Scientist: The target is an SCP-like extracellular protein from Sphingomonadales, or possibly one domain of it.

Its sequence is: MRNGRVASAALALIAALSVPSAAQEARINPFAQRLLAEHNQARDAVGVPRLAWSARLAGEAQQWAEHLAQQGRMEHSSREGRGGAGENLWAGTAGRYGADRMVGAFVAERQYFRNGMFPRVSTTGNWSDVGHYTQVVWRETQEVGCAVARGEQWDFLVCRYWPAGNTYDRAVF

The starting minibinder, 64 residues long, is: MTKEESKKAQKELNKLLNKIIRLPGVDIIVTMSDDDKPPYHIWKITIIYKGKVILIATLFFPKG

Co-folded model of the target and the binder:
Amino acid sequence: MRNGRVASAALALIAALSVPSAAQEARINPFAQRLLAEHNQARDAVGVPRLAWSARLAGEAQQWAEHLAQQGRMEHSSREGRGGAGENLWAGTAGRYGADRMVGAFVAERQYFRNGMFPRVSTTGNWSDVGHYTQVVWRETQEVGCAVARGEQWDFLVCRYWPAGNTYDRAVF
Amino acid sequence: MTKEESKKAQKELNKLLNKIIRLPGVDIIVTMSDDDKPPYHIWKITIIYKGKVILIATLFFPKG
């Protein structure tokens, strides 16, 4: 993975073990870059600011995704256990779907979306039909971090958002 | 339905999905919603057979 010779390994101890700022941003893996890009494409489409990637949220999402993969079952983390962060979950047949299809499942809910004060934001009368999409495009959310873990039969995607969206009596955007 | 009955039902649902996903030609997508005050765990399940959606279900399980 390392394309420059910035290393923390003993072999390359010429430079101090500093974490380069610009090179750090470039090390977001291609899958994570695609997850972020899919979120921001949806946000661009409705004119809200782009999300920044959060390594902290992604690391926490990784731990939860690995838990889901180990148990083979979908389950939201507790609100307290994620410090109040928002959370979108996706599971699907292992190896079948890429980042665009995963986030695309959230974004496809747009077809039932009507902007307004949460939770009155669905043309179906049921906010759960749009609740993943509203989190993706939630104006006040600033950061996202996601991870995928593979279980025996499933891939599990966990995305976490800060500040959390889907707050009652607040506009989505 | 009590909190414990809801948890048991969700585990049984998961067992069923784990069997269905093994069938040849079957794909499954599951999403779950969460917000500040939902009284339910909400499962949205899409079952796909040979590239065609054959089931879309939304299931509601009380949180207790």

Where do they meet?

Colleague: The binder's first strand pairs with the target strand carrying Ala91 and Thr93. Its helix lies by target Arg73 and Trp154, and a loop reaches target Trp127 and His132. Every residue we discuss above position 64 is the target's. The complexes are models, and all binding outcomes are predictions drawn from them, not measurements.

Scientist: Suppose someone changes isoleucine 29 to phenylalanine and aspartate 34 to glutamate. Is that an upgrade?

Colleague: More of a wash, by prediction, so the start remains our reference, the best design so far. On the strand, Phe29 keeps target Trp90 and Tyr97 and adds Ala105. In the loop, Glu34 loses the salt bridge to Arg82. Gain and loss may cancel.

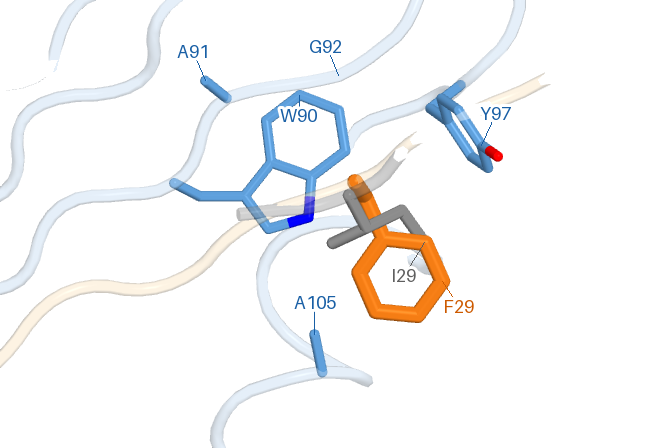
Isoleucine 29 to phenylalanine near target Trp90, Tyr97 and Ala105, with the old side chain gray, the new orange and target residues blue. These views use one predicted model apiece and draw its polar contacts as dashes; some don't hold up in repeat predictions, and the text doesn't count them.

Scientist: Do asparagine 14 to phenylalanine and aspartate 27 to proline improve the fit?

Colleague: No, predicted binding worsens greatly. Helix residue Asn14 normally hydrogen-bonds to target Gly72, while strand residue Asp27 bonds to Thr93 and pairs with Arg96. Neither new side chain can do that, and proline may distort the strand, but this design cannot be placed reliably, so the cause is uncertain.

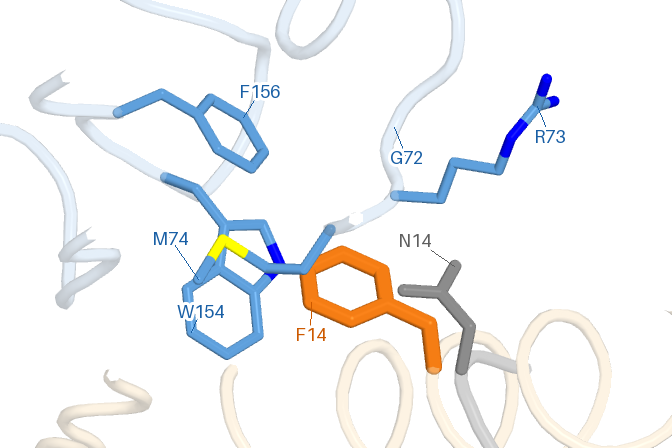
Asparagine 14 to phenylalanine near target Gly72 and Arg73.

Scientist: Does isoleucine 28 to serine make a stronger or weaker binder than the reference?

Colleague: Much weaker, as modeled. This strand position keeps its backbone bonds to target Thr93 and still touches Trp154, though small, polar serine probably covers that ring poorly. Farther away, binder Asp35 loses Arg79, Phe118 and Trp127.

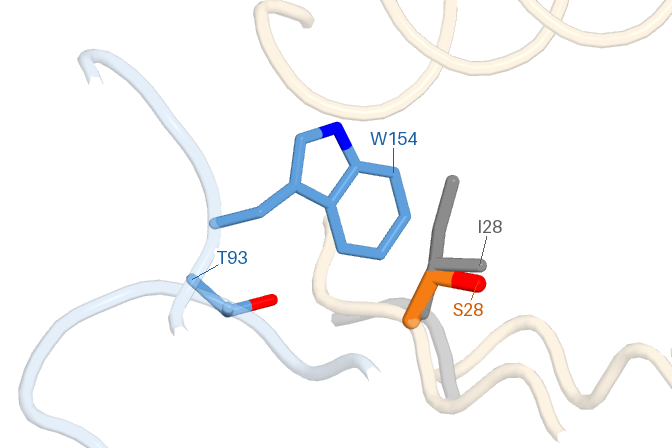
Isoleucine 28 to serine near target Thr93 and Trp154.

Scientist: Are arginine 22 to alanine and isoleucine 29 to lysine worth keeping?

Colleague: Not especially; predicted binding barely changes. The helix gives up its salt bridge to target Glu152, and Lys29 keeps Tyr97 but leaves Trp90. Both lost contacts seem dispensable here.

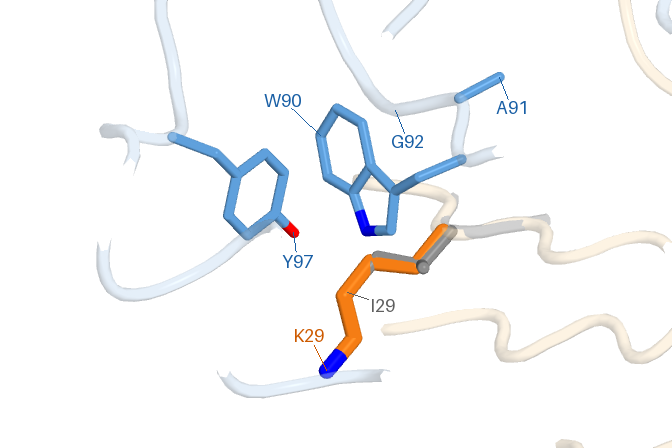
Isoleucine 29 to lysine near target Trp90 and Tyr97.

Scientist: Would isoleucine 28 to tyrosine with aspartate 35 to valine tighten or loosen the grip?

Colleague: Loosen it sharply, the prediction says. Tyr28 hydrogen-bonds to target Trp154 but loses both backbone bonds to Thr93, suggesting disturbed strand pairing. In the loop, Val35 loses Arg79 and Asn166. Either change could be responsible.

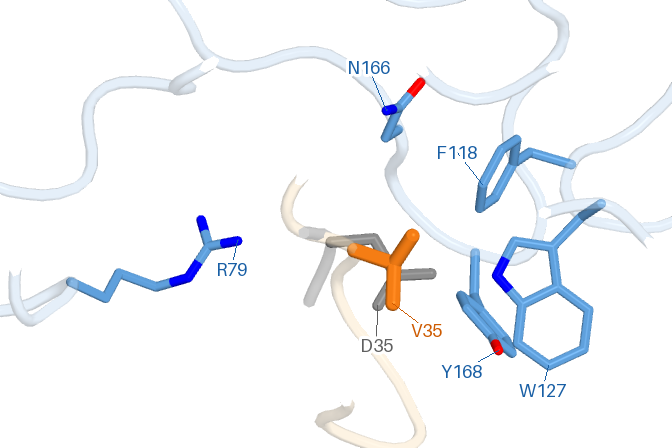
Aspartate 35 to valine near target Arg79, Phe118 and Trp127.

Scientist: Suppose we take valine 26 to asparagine and methionine 32 to serine. An upgrade?

Colleague: No, a large predicted downgrade. On the strand, Val26 only grazes target Thr93, whereas Met32 nestles against Met74, His76 and Leu89. Losing that hydrophobic packing is a plausible cause, but the changes come together and the new arrangement is too uncertain to inspect.

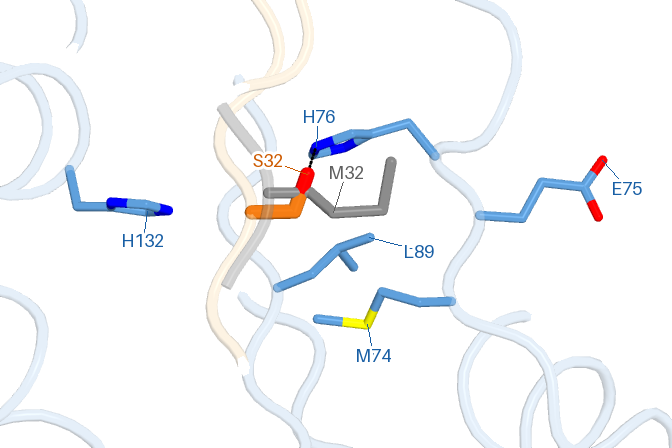
Methionine 32 to serine near target Met74, His76 and Leu89.

Scientist: Do isoleucine 21 to leucine and valine 30 to leucine improve complementarity?

Colleague: No, expected binding is about unchanged. Helix residue Leu21 keeps target Thr93, Gln153 and Trp154. Strand residue Leu30 keeps Met74, Trp154 and its backbone bond to Ala91, which it now also rests against. Similar hydrophobic side chains apparently serve equally well.

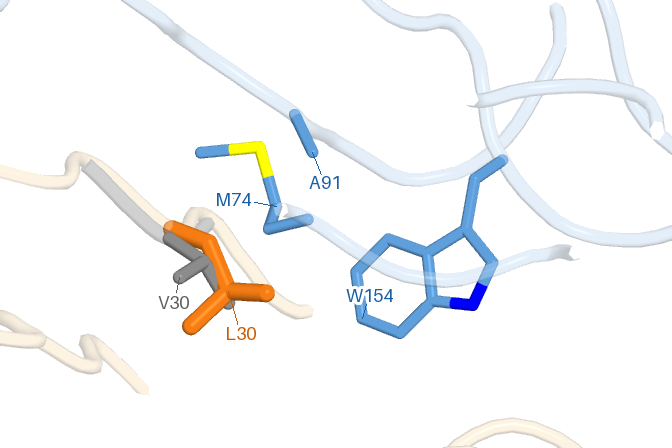
Valine 30 to leucine near target Met74, Ala91 and Trp154.

Scientist: Is the serine 33 to proline design stronger or weaker?

Colleague: Much stronger by prediction, and it becomes the reference. Like serine, Pro33 makes a backbone bond to target His76 and touches His132, but it also meets Trp127, Ser128 and Gly131. Its nonpolar ring probably fills that space better, and may stiffen the start of the loop.

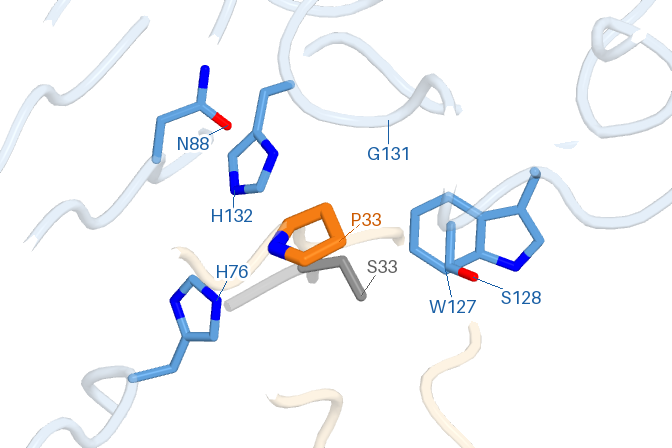
Serine 33 to proline near target Trp127, Ser128, Gly131 and His132.

Scientist: With Pro33 carried forward, is isoleucine 21 to alanine worth adopting?

Colleague: Not especially; computed binding hardly moves. Ala21 loses target Thr93 and Gln153 but still reaches Trp154, so bulk at this helix position seems optional.

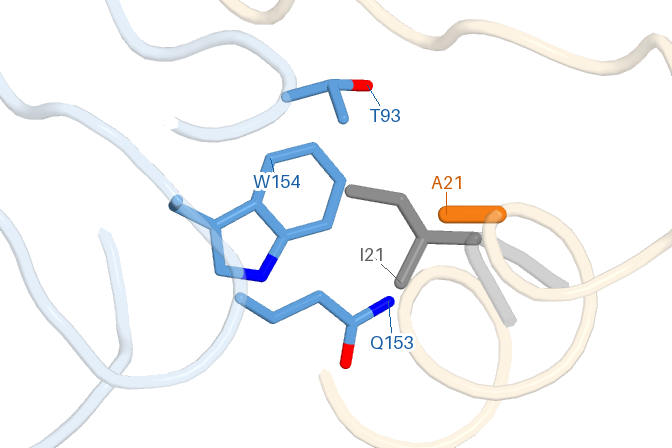
Isoleucine 21 to alanine near target Thr93, Gln153 and Trp154.

Scientist: Would threonine 31 to histidine tighten or loosen the grip?

Colleague: It is predicted to loosen it greatly. On the strand, Thr31 lies against target Trp90 and His132, while His31 keeps only His132. The larger ring may fit poorly between them, and contacts gained elsewhere do not compensate.

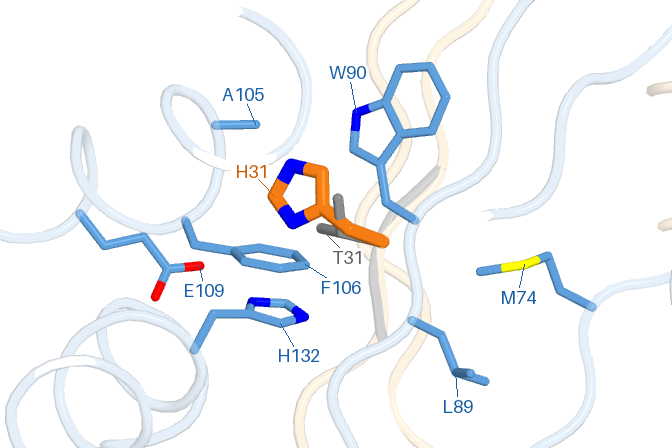
Threonine 31 to histidine near target Trp90, Phe106 and His132.

Scientist: Suppose isoleucine 29 to lysine comes with aspartate 36 to histidine. Is that an upgrade?

Colleague: No, a steep downgrade in the model. Lys29 retains target Trp90 and Tyr97. In the loop, however, Asp36's backbone bond to Asn166 and packing against Thr167 give way to glancing contacts. Since Lys29 is tolerated in an earlier design, I suspect His36, though it is not isolated.

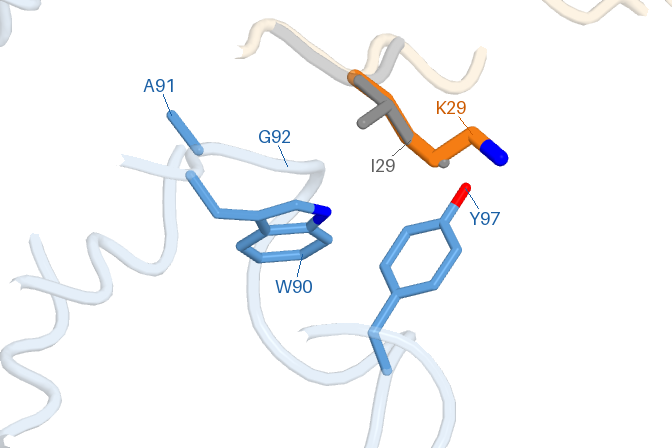
Isoleucine 29 to lysine beside target Trp90, Ala91, Gly92 and Tyr97.

Scientist: Do asparagine 14 to glutamine and aspartate 35 to alanine improve the fit?

Colleague: Yes, predicted binding improves, and both join Pro33 in the reference. The longer Gln14 keeps the bond to target Gly72's backbone and adds one to Met74's. Ala35 retains Arg79, Phe118 and Trp127, trading its Tyr168 contacts for Asn166. Either the extra reach or the compact nonpolar side chain could account for the gain.

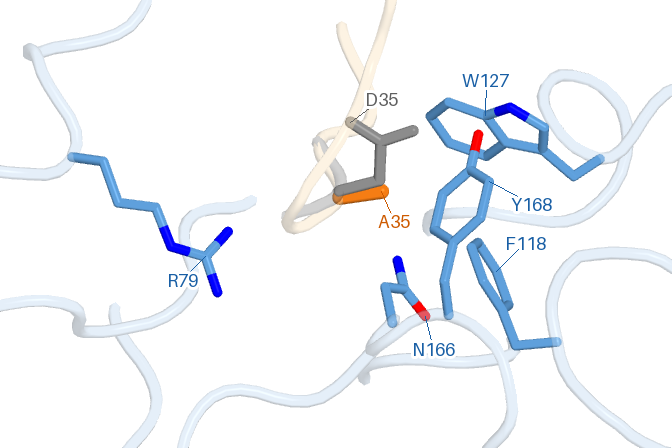
Aspartate 35 to alanine near target Phe118, Trp127, Asn166 and Tyr168.

Scientist: Is leucine 17 to phenylalanine stronger or weaker than this reference?

Colleague: Neither; it is modeled about on par. Both side chains reach from the helix to target Trp154, and the aromatic ring finds no additional partner.

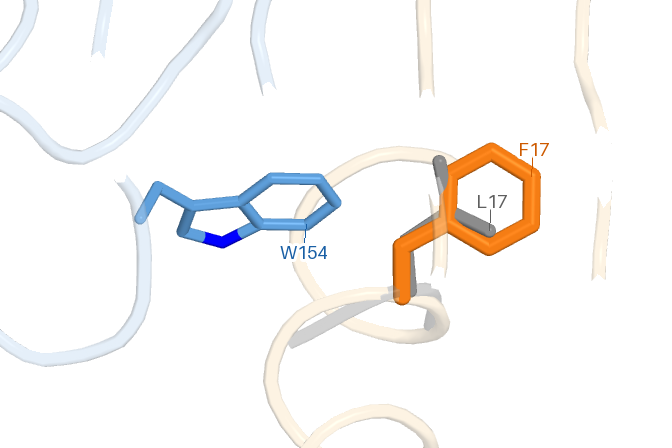
Leucine 17 to phenylalanine near target Trp154.

Scientist: Is valine 30 to leucine worth keeping on its own?

Colleague: Not especially; expected binding barely shifts. Leu30 preserves the packing against target Met74 and Trp154 and the backbone bond to Ala91. Some contacts elsewhere lapse, including binder Gln14's bond to Gly72, at little apparent cost.

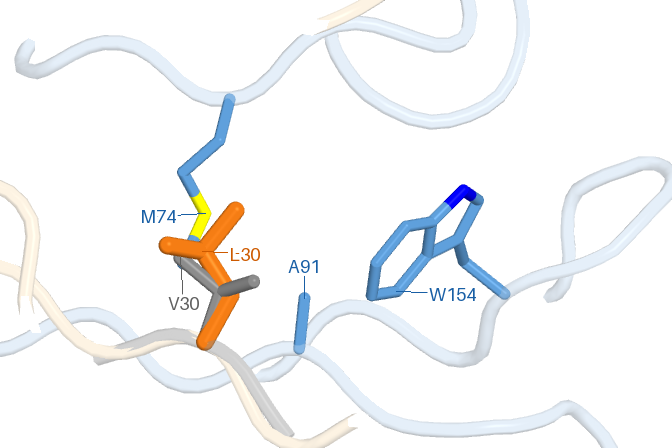
Valine 30 to leucine beside target Met74, Ala91 and Trp154.

Scientist: Would lysine 11 to glutamate with phenylalanine 60 to alanine tighten or loosen the grip?

Colleague: Neither, the prediction suggests. On the helix, Glu11 removes a positive charge beside target Arg73, while Ala60, on the third strand, loses touch with Ser128. Relief of repulsion may offset lost packing, or both may matter little.

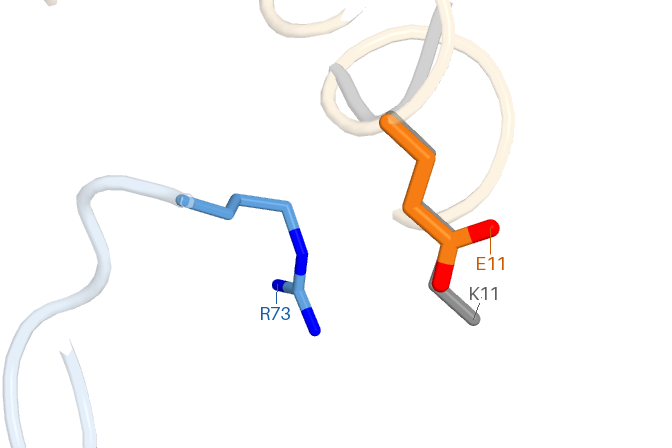
Lysine 11 to glutamate near target Arg73.

Scientist: Suppose we change methionine 32 to phenylalanine and alanine 35 to leucine. An upgrade?

Colleague: No, a major predicted downgrade. Phe32 keeps methionine's packing partners and adds target Glu75, but loses the backbone bond to Leu89. Leu35 keeps only Trp127, and binder Pro33 parts from Trp127 and Gly131. Extra bulk at either position may displace the loop.

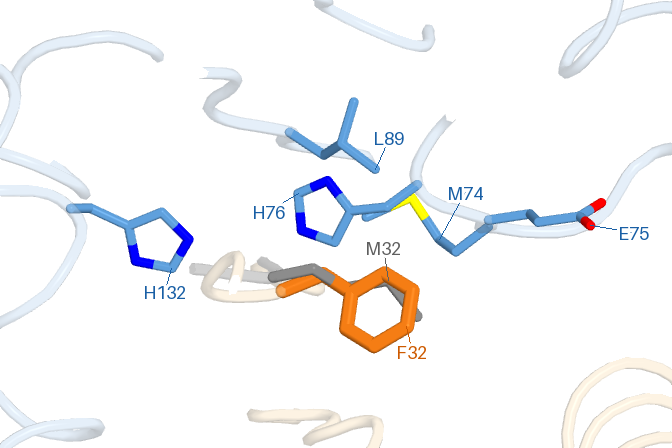
Methionine 32 to phenylalanine near target Met74, Glu75, His76 and Leu89.

Scientist: Does valine 26 to alanine improve complementarity?

Colleague: No, computed binding stays about level. Either residue only brushes target Thr93, so this strand position probably contributes little.

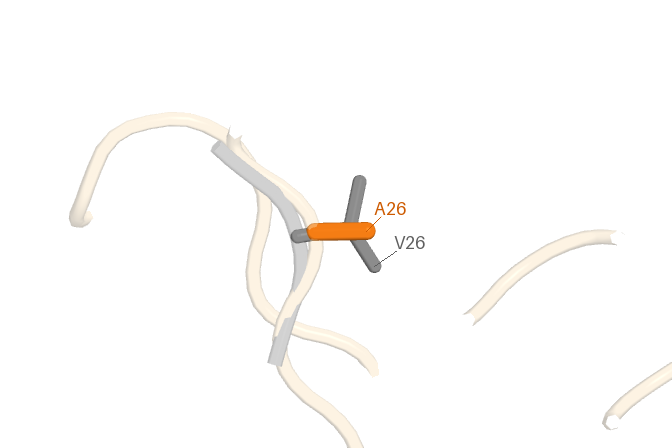
Valine 26 to alanine, with no target residue close enough to show.

Scientist: With lysine 11 to arginine and lysine 37 to glycine, is the binder stronger or weaker?

Colleague: Neither; it is predicted to roughly match the reference. Arg11 still lies against target Arg73. Gly37 gives up a backbone bond and packing with Tyr168, suggesting that this end of the loop is forgiving.

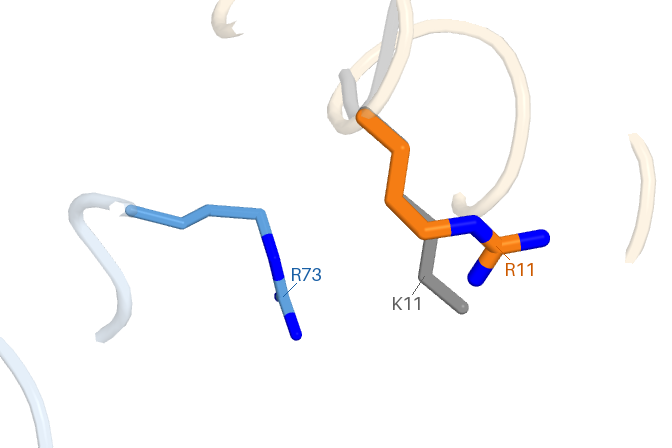
Lysine 11 to arginine near target Arg73.

Scientist: Which design comes out best overall?

Colleague: The one combining serine 33 to proline, asparagine 14 to glutamine and aspartate 35 to alanine. It is predicted to bind far better than the start, with a confidently modeled interface.

Its sequence is: MTKEESKKAQKELQKLLNKIIRLPGVDIIVTMPDADKPPYHIWKITIIYKGKVILIATLFFPKG

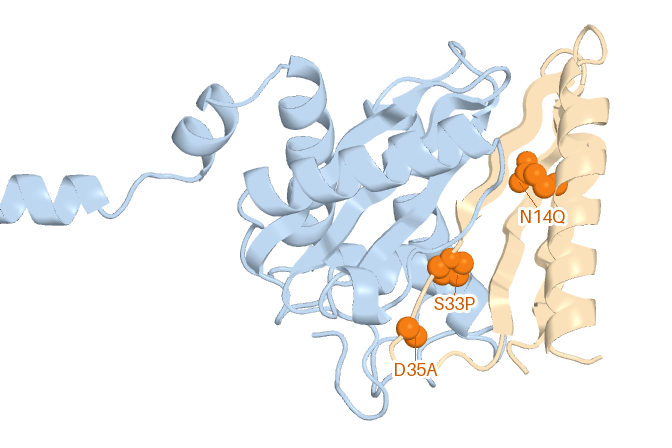
The whole final complex, with the target pale blue, the binder pale orange and side chains that differ from the start as orange spheres.

Scientist: So what does this target want from a binder?

Colleague: The predictions favor a strand paired through its backbone with target Leu89, Ala91 and Thr93, followed by a close-fitting loop. On the binder, that means hydrophobic isoleucine at 28, compact threonine at 31, flexible methionine at 32 and, most clearly, proline at 33 against target Trp127 and His132. They also favor glutamine at 14, reaching the target's backbone, together with small alanine at 35, and keeping aspartate at 36.

Binder positions 11, 17, 21, 22, 26, 29, 30, 34, 37 and 60 appear more tolerant. The predictions argue against serine at 28 and histidine at 31. From paired changes, they also caution against tyrosine at 28, serine or phenylalanine at 32, larger hydrophobic side chains at 35, histidine at 36, phenylalanine at 14 and proline at 27.